# A helical minibinder against a RES domain-containing protein

The target was a RES domain-containing protein from Streptomycetaceae: MSPTLVGLEAGTELWRCHETAYCCTEFNPVTAHSHFGGSRFDGTAEDPYPYLYAALEPTTTLAEVLLRDMEFTWPAGTRQVPWAKAAIRSLSKLRVTEDLTLVRLVKEEDLAGVFQNSWLLETDGPGYAQTRAWAREIRRQAPEAQGLLWESRRHRDRRALVLFGDRCGAEPLKAVPGYAHNLGTFEGASVANELLAPLRAVIVPPGMRM

The starting binder had 65 residues: SLLEAFLVMALPYVRHLKRLVEKAEETGDYSEENRNEIAHAIQVIAELTKNFIESLERELEERRR

Structure prediction before any mutation:
């Protein structure tokens, strides 16, 4: 396979939607179950790398985290993000501290270079055992890559990324002060709802309904 | 509170609608895409307001019991 490589320069700003209980720069060390749960490119028992998901834009990381399993229903209406899902999370801004090399999975040629097609980026949870197996093979074929950069499933024409904690330096990311929003607060939920409005989604606080 | 919950949902859509209208006025662009997004924001605000009023009416009726 011929993975396409792209640079992510030091100083690049990223956004992460993460559980408030964990620092926004903390990599997740928990390996995904081989057949159930987890996300598209998590570390596995076969390749147990710590991982950190982020996006280049704040709406993108919110869509990737909060809208992953949210479908429009008939008759069509605004997607309602449950309060319990949003309220445990924060939106944070990060800055990259070192030049990173990522495998790009954006163009059809990028996908073909790793013997894949749109399925790798478009499949949902039942396919994640296989997408993680492909991440494992891509990591083998591109040992210099510190992560993957791809077109977001839930925010098309926008970029999501994952960093491999075993391939990054001691502090590959720093928090940018003044941009954190706790989604369990009035202020934070309002910020998130403003960012989600173009995607026809809304976080629904207790005591209200659509 | 019920008011806070309403505002967390409704104010973002009011701000979104304001930005859409301001952009359309600034650029003169009233494309079908822009009009559809404006109409959607108005529909959501209207639905949220209706549901808020219904929730207030239920709360007031419960307090009378």
């Amino acid at each position: 396979m011929s993975p396409t490589l792209v640079g992510l320069e030091a100083g690049t700003e990223l956004w992460r939607c993460h559980e408030t209980a964990y620092c926004c720069t903390e990599f997740n060390p928990v390996t995904a179950h081989s057949h159930f749960g987890g996300s598209r490119f998590d570390g596995t028992a076969e390749d147990p790398y710590p991982y950190l998901y982020a996006a280049l834009e704040p709406t993108t990381t919110l869509a990737e985290v909060l809208l992953r399993d949210m479908e429009f229903t008939w008759p069509a209406g605004t997607r309602q993000v449950p309060w319990a899902k949003a309220a445990i999370r924060s939106l944070s801004k990060l800055r990259v501290t070192e030049d990173l090399t990522l495998v790009r999975l954006v163009k059809e040629e990028d996908l073909a270079g790793v013997f894949q097609n749109s399925w790798l980026l478009e499949t949902d949870g039942p396919g994640y055992a296989q997408t993680r197996a492909w991440a494992r093979e891509i990591r083998r074929q591109a040992p210099e890559a510190q992560g993957l950069l791809w077109e977001s499933r839930r925010h098309r024409d926008r970029r999501a990324l994952v960093l491999f904690g075993d391939r990054c330096g001691a502090e590959p990311l720093k928090a940018v002060p003044g941009y954190a929003h706790n989604l369990g607060t009035f202020e934070g939920a309002s910020v998130a709802n403003e960012l989600l409005a173009p995607l026809r989604a809304v976080i629904v606080p207790p005591g209200m309904r659509m | 509170s019920l008011l806070e919950a309403f505002l967390v949902m409704a104010l973002p859509y009011v701000r979104h609608l304001k930005r859409l209208v301001e952009k359309a006025e600034e650029t003169g662009d009233y494309s079908e895409e822009n009009r559809n997004e404006i109409a959607h924001a108005i529909q959501v605000i209207a639905e949220l307001t209706k549901n808020f009023i219904e929730s207030l009416e239920r709360e007031l009726e419960e307090r009378r019991r």

The site lay near the target's C-terminus, running from a helix bearing F186 to P198, through a short strand, into a tail ending in M208, R209 and M210. The binder's first helix laid V8, M9 and P12 along this largely nonpolar surface, and its second helix met the target's R200 and tail. Throughout, residues numbered up to 65 are the binder's, and higher numbers are the target's.

All structures and binding effects were model predictions, and experiments might show otherwise. Each trial made replacements in the best design so far, called the parent.

## Trial 1: V8L/L48K/N51M

V8 rested against F186, A189 and P205, L48 touched M210, and N51 hydrogen-bonded to the backbone of R209 and M210. The binder bearing V8L/L48K/N51M was predicted to engage the target less tightly than the parent, which was kept. No reliable pose emerged. Crowding at 8, a charge beside M210 or lost hydrogen bonds could each have contributed.

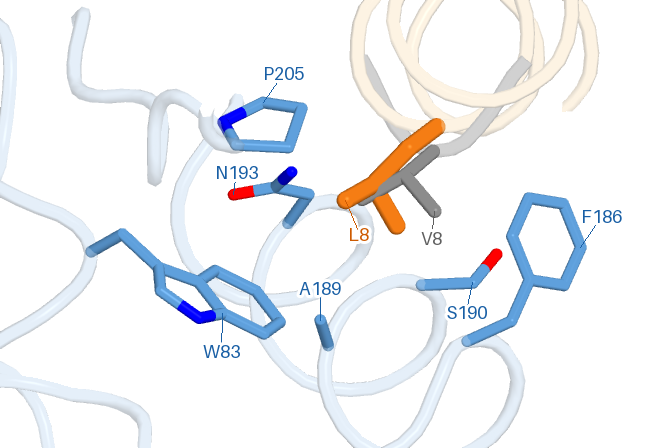
V8L beside target F186, A189 and P205, with the old side chain gray, the new one orange and target residues blue. Only one of the repeated predictions is pictured each time, with dashes for its possible hydrogen bonds; the text goes by what most predictions agree on, which may be fewer bonds.

## Trial 2: M9I/N51I

M9 lay among V202, V204, P205, M208 and M210, while N51 held the tail's backbone. Against the parent, M9I/N51I was predicted to make a poorer binder and was dropped. Its placement was uncertain, but branched isoleucine may have lacked both methionine's reach and asparagine's hydrogen bonding.

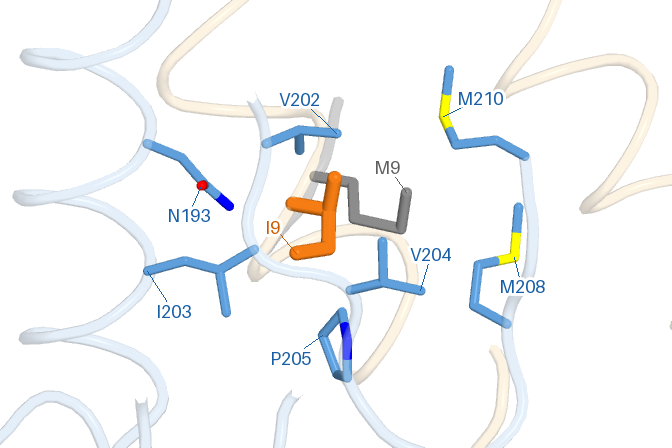
M9I laid onto the parent's pose, near target V202, V204 and M208.

## Trial 3: M9E

This replacement put a carboxylate where methionine had met the same nonpolar cluster. With M9E, the binder ended up binding worse in the prediction, and the parent stood. No dependable pose was found; the cost of stripping water from a charge was a likely cause.

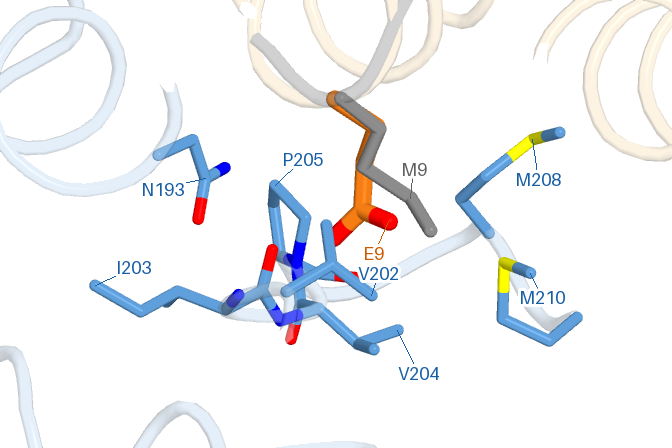
M9E overlaid on the parent's pose, among target V202, V204, P205 and M210.

## Trial 4: A5F/Y13L/H40Q

A5 touched P205 and M208, Y13 touched A197, and H40 leaned on R200. The A5F/Y13L/H40Q binder was modelled as holding the target less tightly than the parent and was set aside. Its contacts could not be assigned. Phenylalanine may have been too large for position 5, though its effect was not isolated.

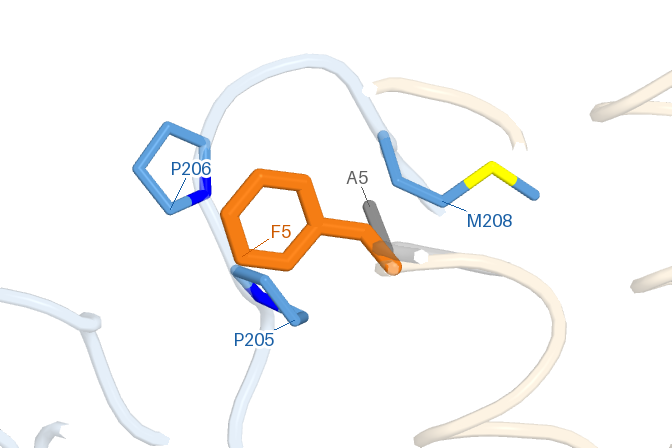
A5F laid onto the parent's pose, beside target P205, P206 and M208.

## Trial 5: L48I

L48, which lay against M210, was exchanged for its isomer. L48I was predicted to make a better binder, and the variant became the parent. I48 still met M210, while the contact of F6 with M208 and the hydrogen bond from N51 to M210 disappeared. These contacts did not explain the gain.

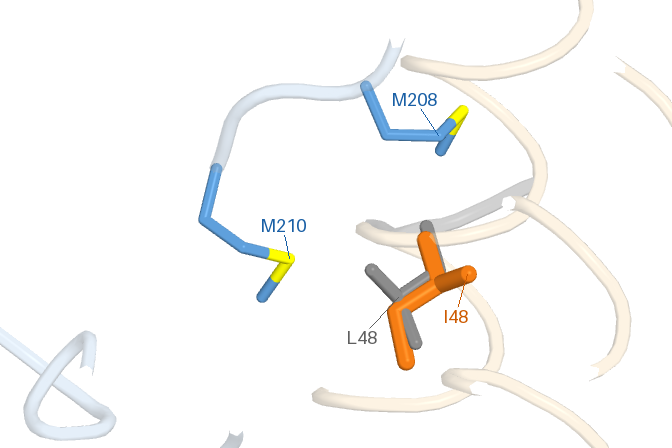
L48I beside target M208 and M210.

## Trial 6: E4L/I48W

In this parent, E4 touched F186 and I48 touched M210. As for E4L/I48W, computed binding ended up far worse, and the parent remained. The variant had no trustworthy pose. The indole may have overfilled the space beside M210, although E4L could have shared the blame.

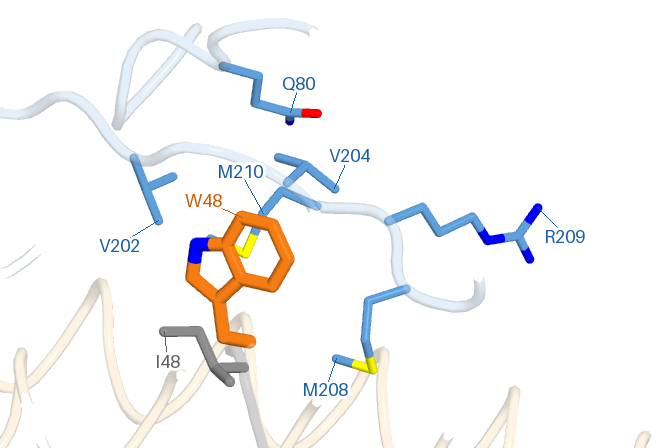
I48W overlaid on the parent's pose, near target Q80, V204 and M210.

## Trial 7: V8W

V8 sat among F186, A189 and P205, with a backbone hydrogen bond to N193. The binder bearing V8W was predicted to engage far less tightly than the parent and was discarded. No pose was secure, but this single replacement suggested that a recess suited to valine could not accept a large ring.

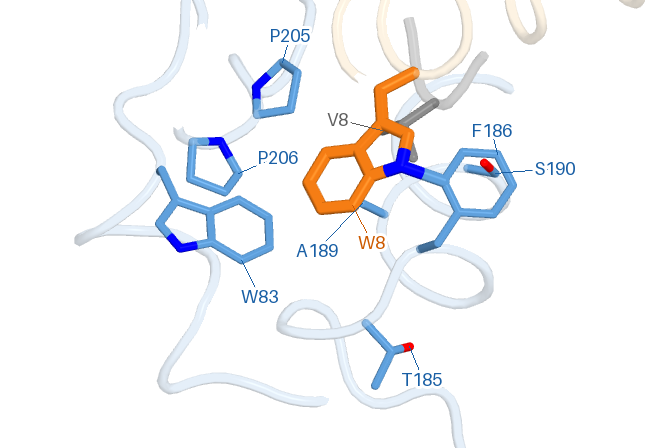
V8W among target W83, F186, A189 and P205.

## Trial 8: V8Y/I48Y

Tyrosine replaced both V8, beside F186 and P205, and I48, beside M210. Against the parent, V8Y/I48Y was expected to make a much poorer binder and was not kept. The binding geometry was unresolved. The loss fitted limited room for aromatic rings at either position or both.

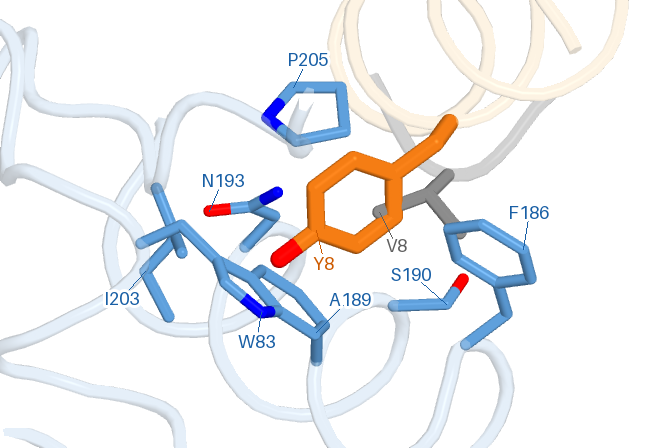
V8Y near target F186, A189, N193 and P205.

## Trial 9: P12R/H16V/F52I

P12 lay against S190, N193 and E194, H16 against A197 and P198, and F52 against M208. With P12R/H16V/F52I, predicted binding ended up far worse, leaving the parent in place. No credible pose resulted. Arginine may have disrupted the close approach of the helices, or the smaller residues at 16 and 52 may have given up useful packing.

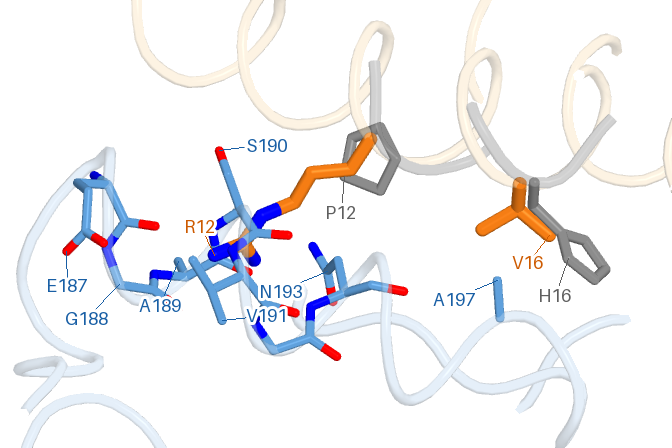
P12R and H16V laid onto the parent's pose, along target S190, N193 and A197.

## Trial 10: Y13Q/N51S

Y13 now touched A197 and V202 and hydrogen-bonded to the backbone of A201; N51 bonded to that of R209. The binder bearing Y13Q/N51S was predicted to engage more tightly than the parent and succeeded it. Q13 only grazed A197, S51 kept the bond to R209 and met M210, and H40 gained a hydrogen bond to R200. The aromatic ring thus seemed dispensable, and serine may have fitted the tail better, but neither replacement was tested alone.

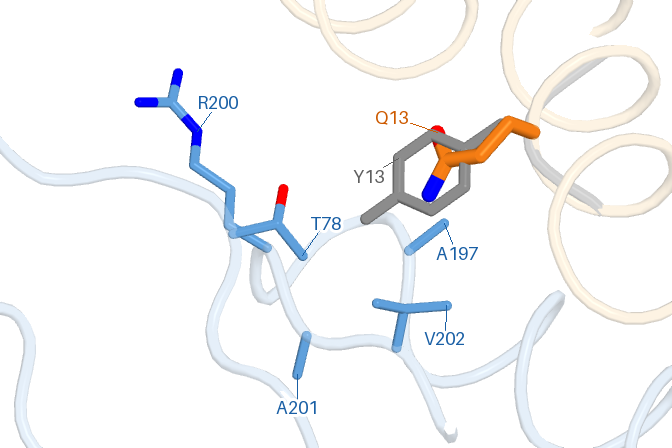
Y13Q near target A197, R200, A201 and V202.

## Trial 11: E4I/M9L

E4 brushed F186, while M9 spanned the strand and tail. Against the parent, E4I/M9L was predicted to leave a poorer binder and was dropped. I4 likewise only brushed F186. L9 retained P205, M208 and M210 but lost V202 and V204, suggesting that position 9 needed length as well as nonpolar character.

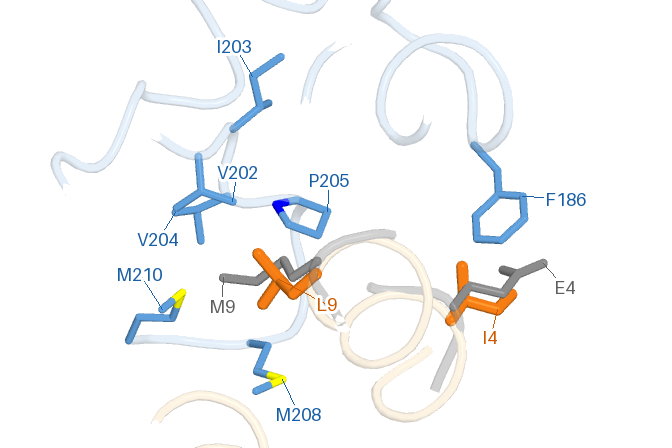
M9L and E4I with target F186, V202, V204 and M208.

## Trial 12: S55Q/R58E

S55 scarcely reached G207, M208 and R209, and R58 lay against the like-charged R209. As for S55Q/R58E, the binder ended up binding better in the model, and both replacements were carried forward. Q55 packed against M208 and R209 and hydrogen-bonded to the latter's backbone, E58 formed a salt bridge with R209, and A5 gained contact with G207. Longer reach and the exchange of repulsion for attraction were both plausible contributors.

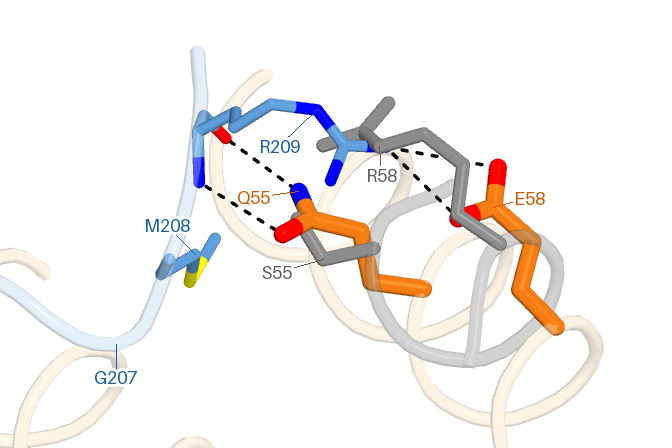
S55Q and R58E beside target G207, M208 and R209.

## Trial 13: N34P/E47Q

Neither N34 nor E47, both in the second helix, touched the target consistently. The N34P/E47Q binder was computed to hold the target more tightly and became the parent. P34 stayed clear of the interface and Q47 just reached M210, too little to account for the result.

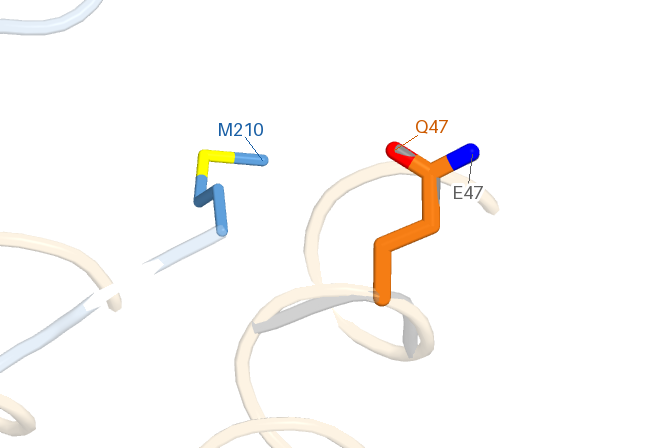
E47Q near target M210.

## Trial 14: L11V/K50A/E61R

L11 in the first helix and K50 and E61 in the second had no lasting target contacts. Against the parent, L11V/K50A/E61R was predicted to make a better binder and was adopted. The new residues made no steady contacts either, so any benefit was presumably indirect.

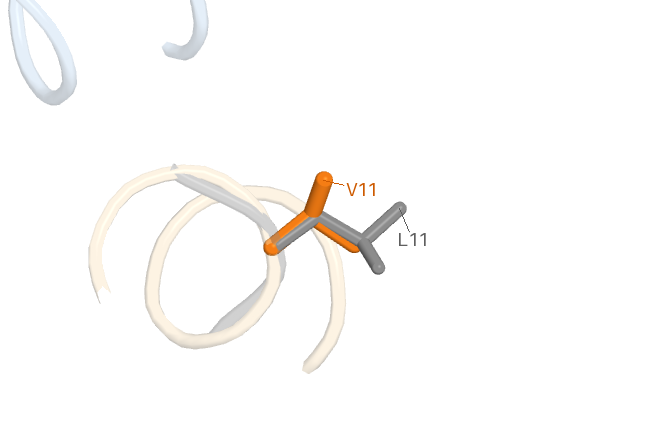
L11V, with no target residue close enough to be drawn.

## Trial 15: E22D

E22, in the first helix, had no regular partner on the target. With E22D, predicted binding ended up about as good as before, and the parent was retained. D22 kept the charge and also stayed off the interface, which probably explained the indifference.

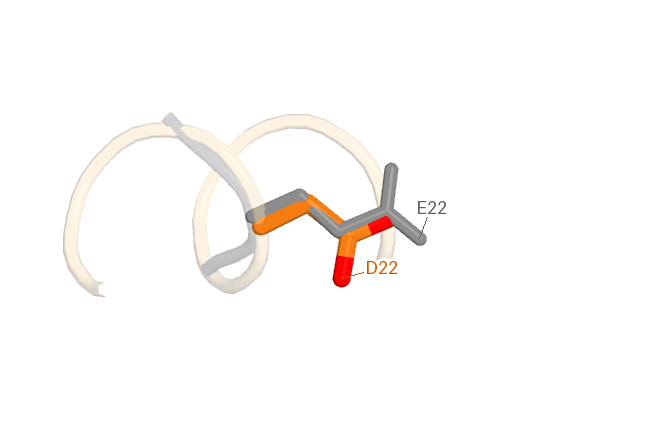
E22D, with no target residue near enough to appear.

## Trial 16: A5L/F6Y

A5 lay against G207 and M208, and F6 against M208. The binder bearing A5L/F6Y was predicted to engage less tightly than the parent and was set aside. L5 met F186, P205 and M208 but left G207, Y6 only skimmed M208, and F52 lost M208 altogether. Q47 and S51 gained packing on M210, and Q55 bonded to the backbone of G207, but these gains apparently did not offset the looser aromatic packing around M208.

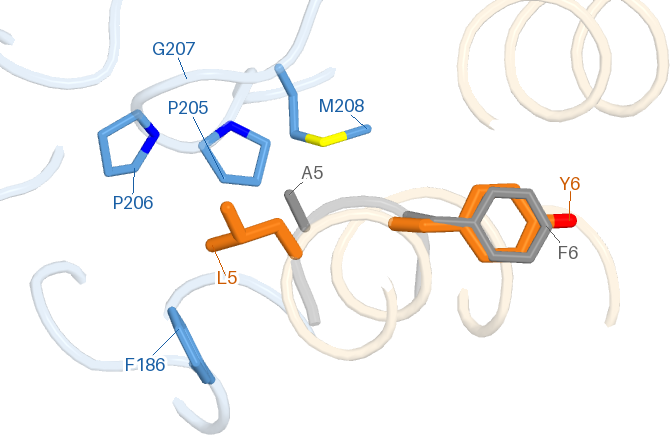
A5L and F6Y near target F186, P205, G207 and M208.

## Trial 17: A5E/Q55S

A5 touched G207 and M208, while Q55 lay on M208 and R209 and bonded to the R209 backbone. Against the parent, A5E/Q55S was predicted to make a poorer binder and was not kept. E5 met F186 and P205 and hydrogen-bonded to the backbone of G207 and M208; S55 bonded to that of G207, and S51 gained packing on M210. However, L2 lost its packing on M208, as did R15 and R19 on E194. The larger residue at 5 may have displaced the first helix, while serine gave up glutamine's hold on R209.

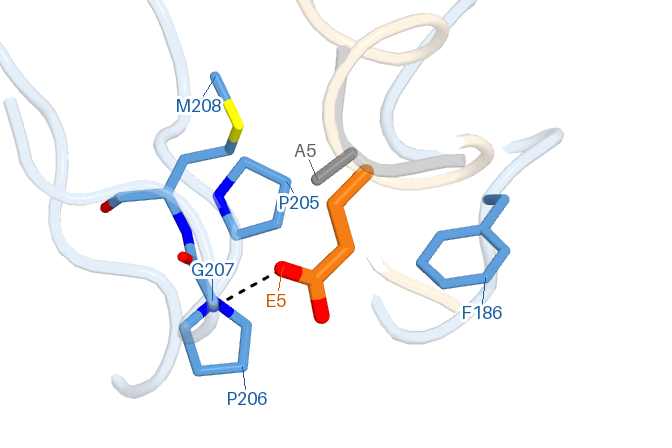
A5E beside target F186, P205, G207 and M208.

## The resulting design

The best design came from trial 14 and was predicted to bind far better than the start, with a confidently modelled interface. It carried L11V/Y13Q/N34P/E47Q/L48I/K50A/N51S/S55Q/R58E/E61R.

Its sequence was: SLLEAFLVMAVPQVRHLKRLVEKAEETGDYSEEPRNEIAHAIQVIAQITASFIEQLEEELRERRR

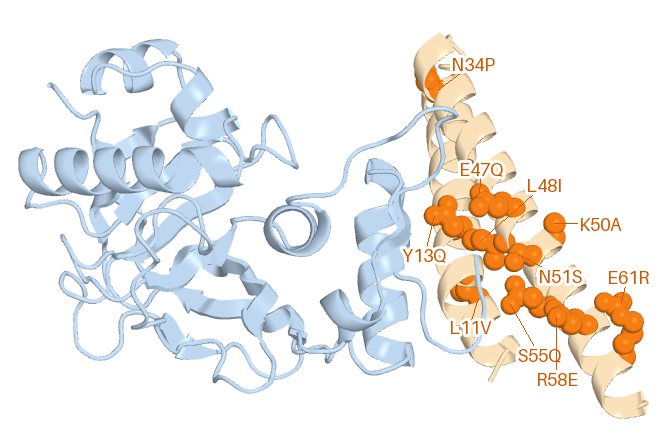
The whole final complex, with the target pale blue, the binder pale orange and side chains that differ from the start as orange spheres.

## What the target favored

On the binder's first helix, the predictions favored a closely fitted nonpolar face: alanine at 5, compact valine at 8 against target F186, A189 and P205, and long, flexible methionine at 9 reaching V202 and V204. The best design also kept P12 and H16 against the target helix, L2, F6 and F52 around target M208, and salt bridges from R15 and R19 to E194 and from E37 to R200, though none of these was tested alone.

On the second helix, they favored isoleucine at 48 beside target M210, serine at 51 and glutamine at 55 to hydrogen-bond with the tail's backbone, and glutamate at 58 opposite R209, the last three judged only in combinations.

The clearest things to avoid were a large ring at 8 and a negative charge at 9. Combined replacements also argued against aromatic residues or lysine at 48, larger residues at 5, branched residues at 9, arginine at 12 and nonpolar residues at 51. New contacts did not ensure better predicted binding when existing packing was lost.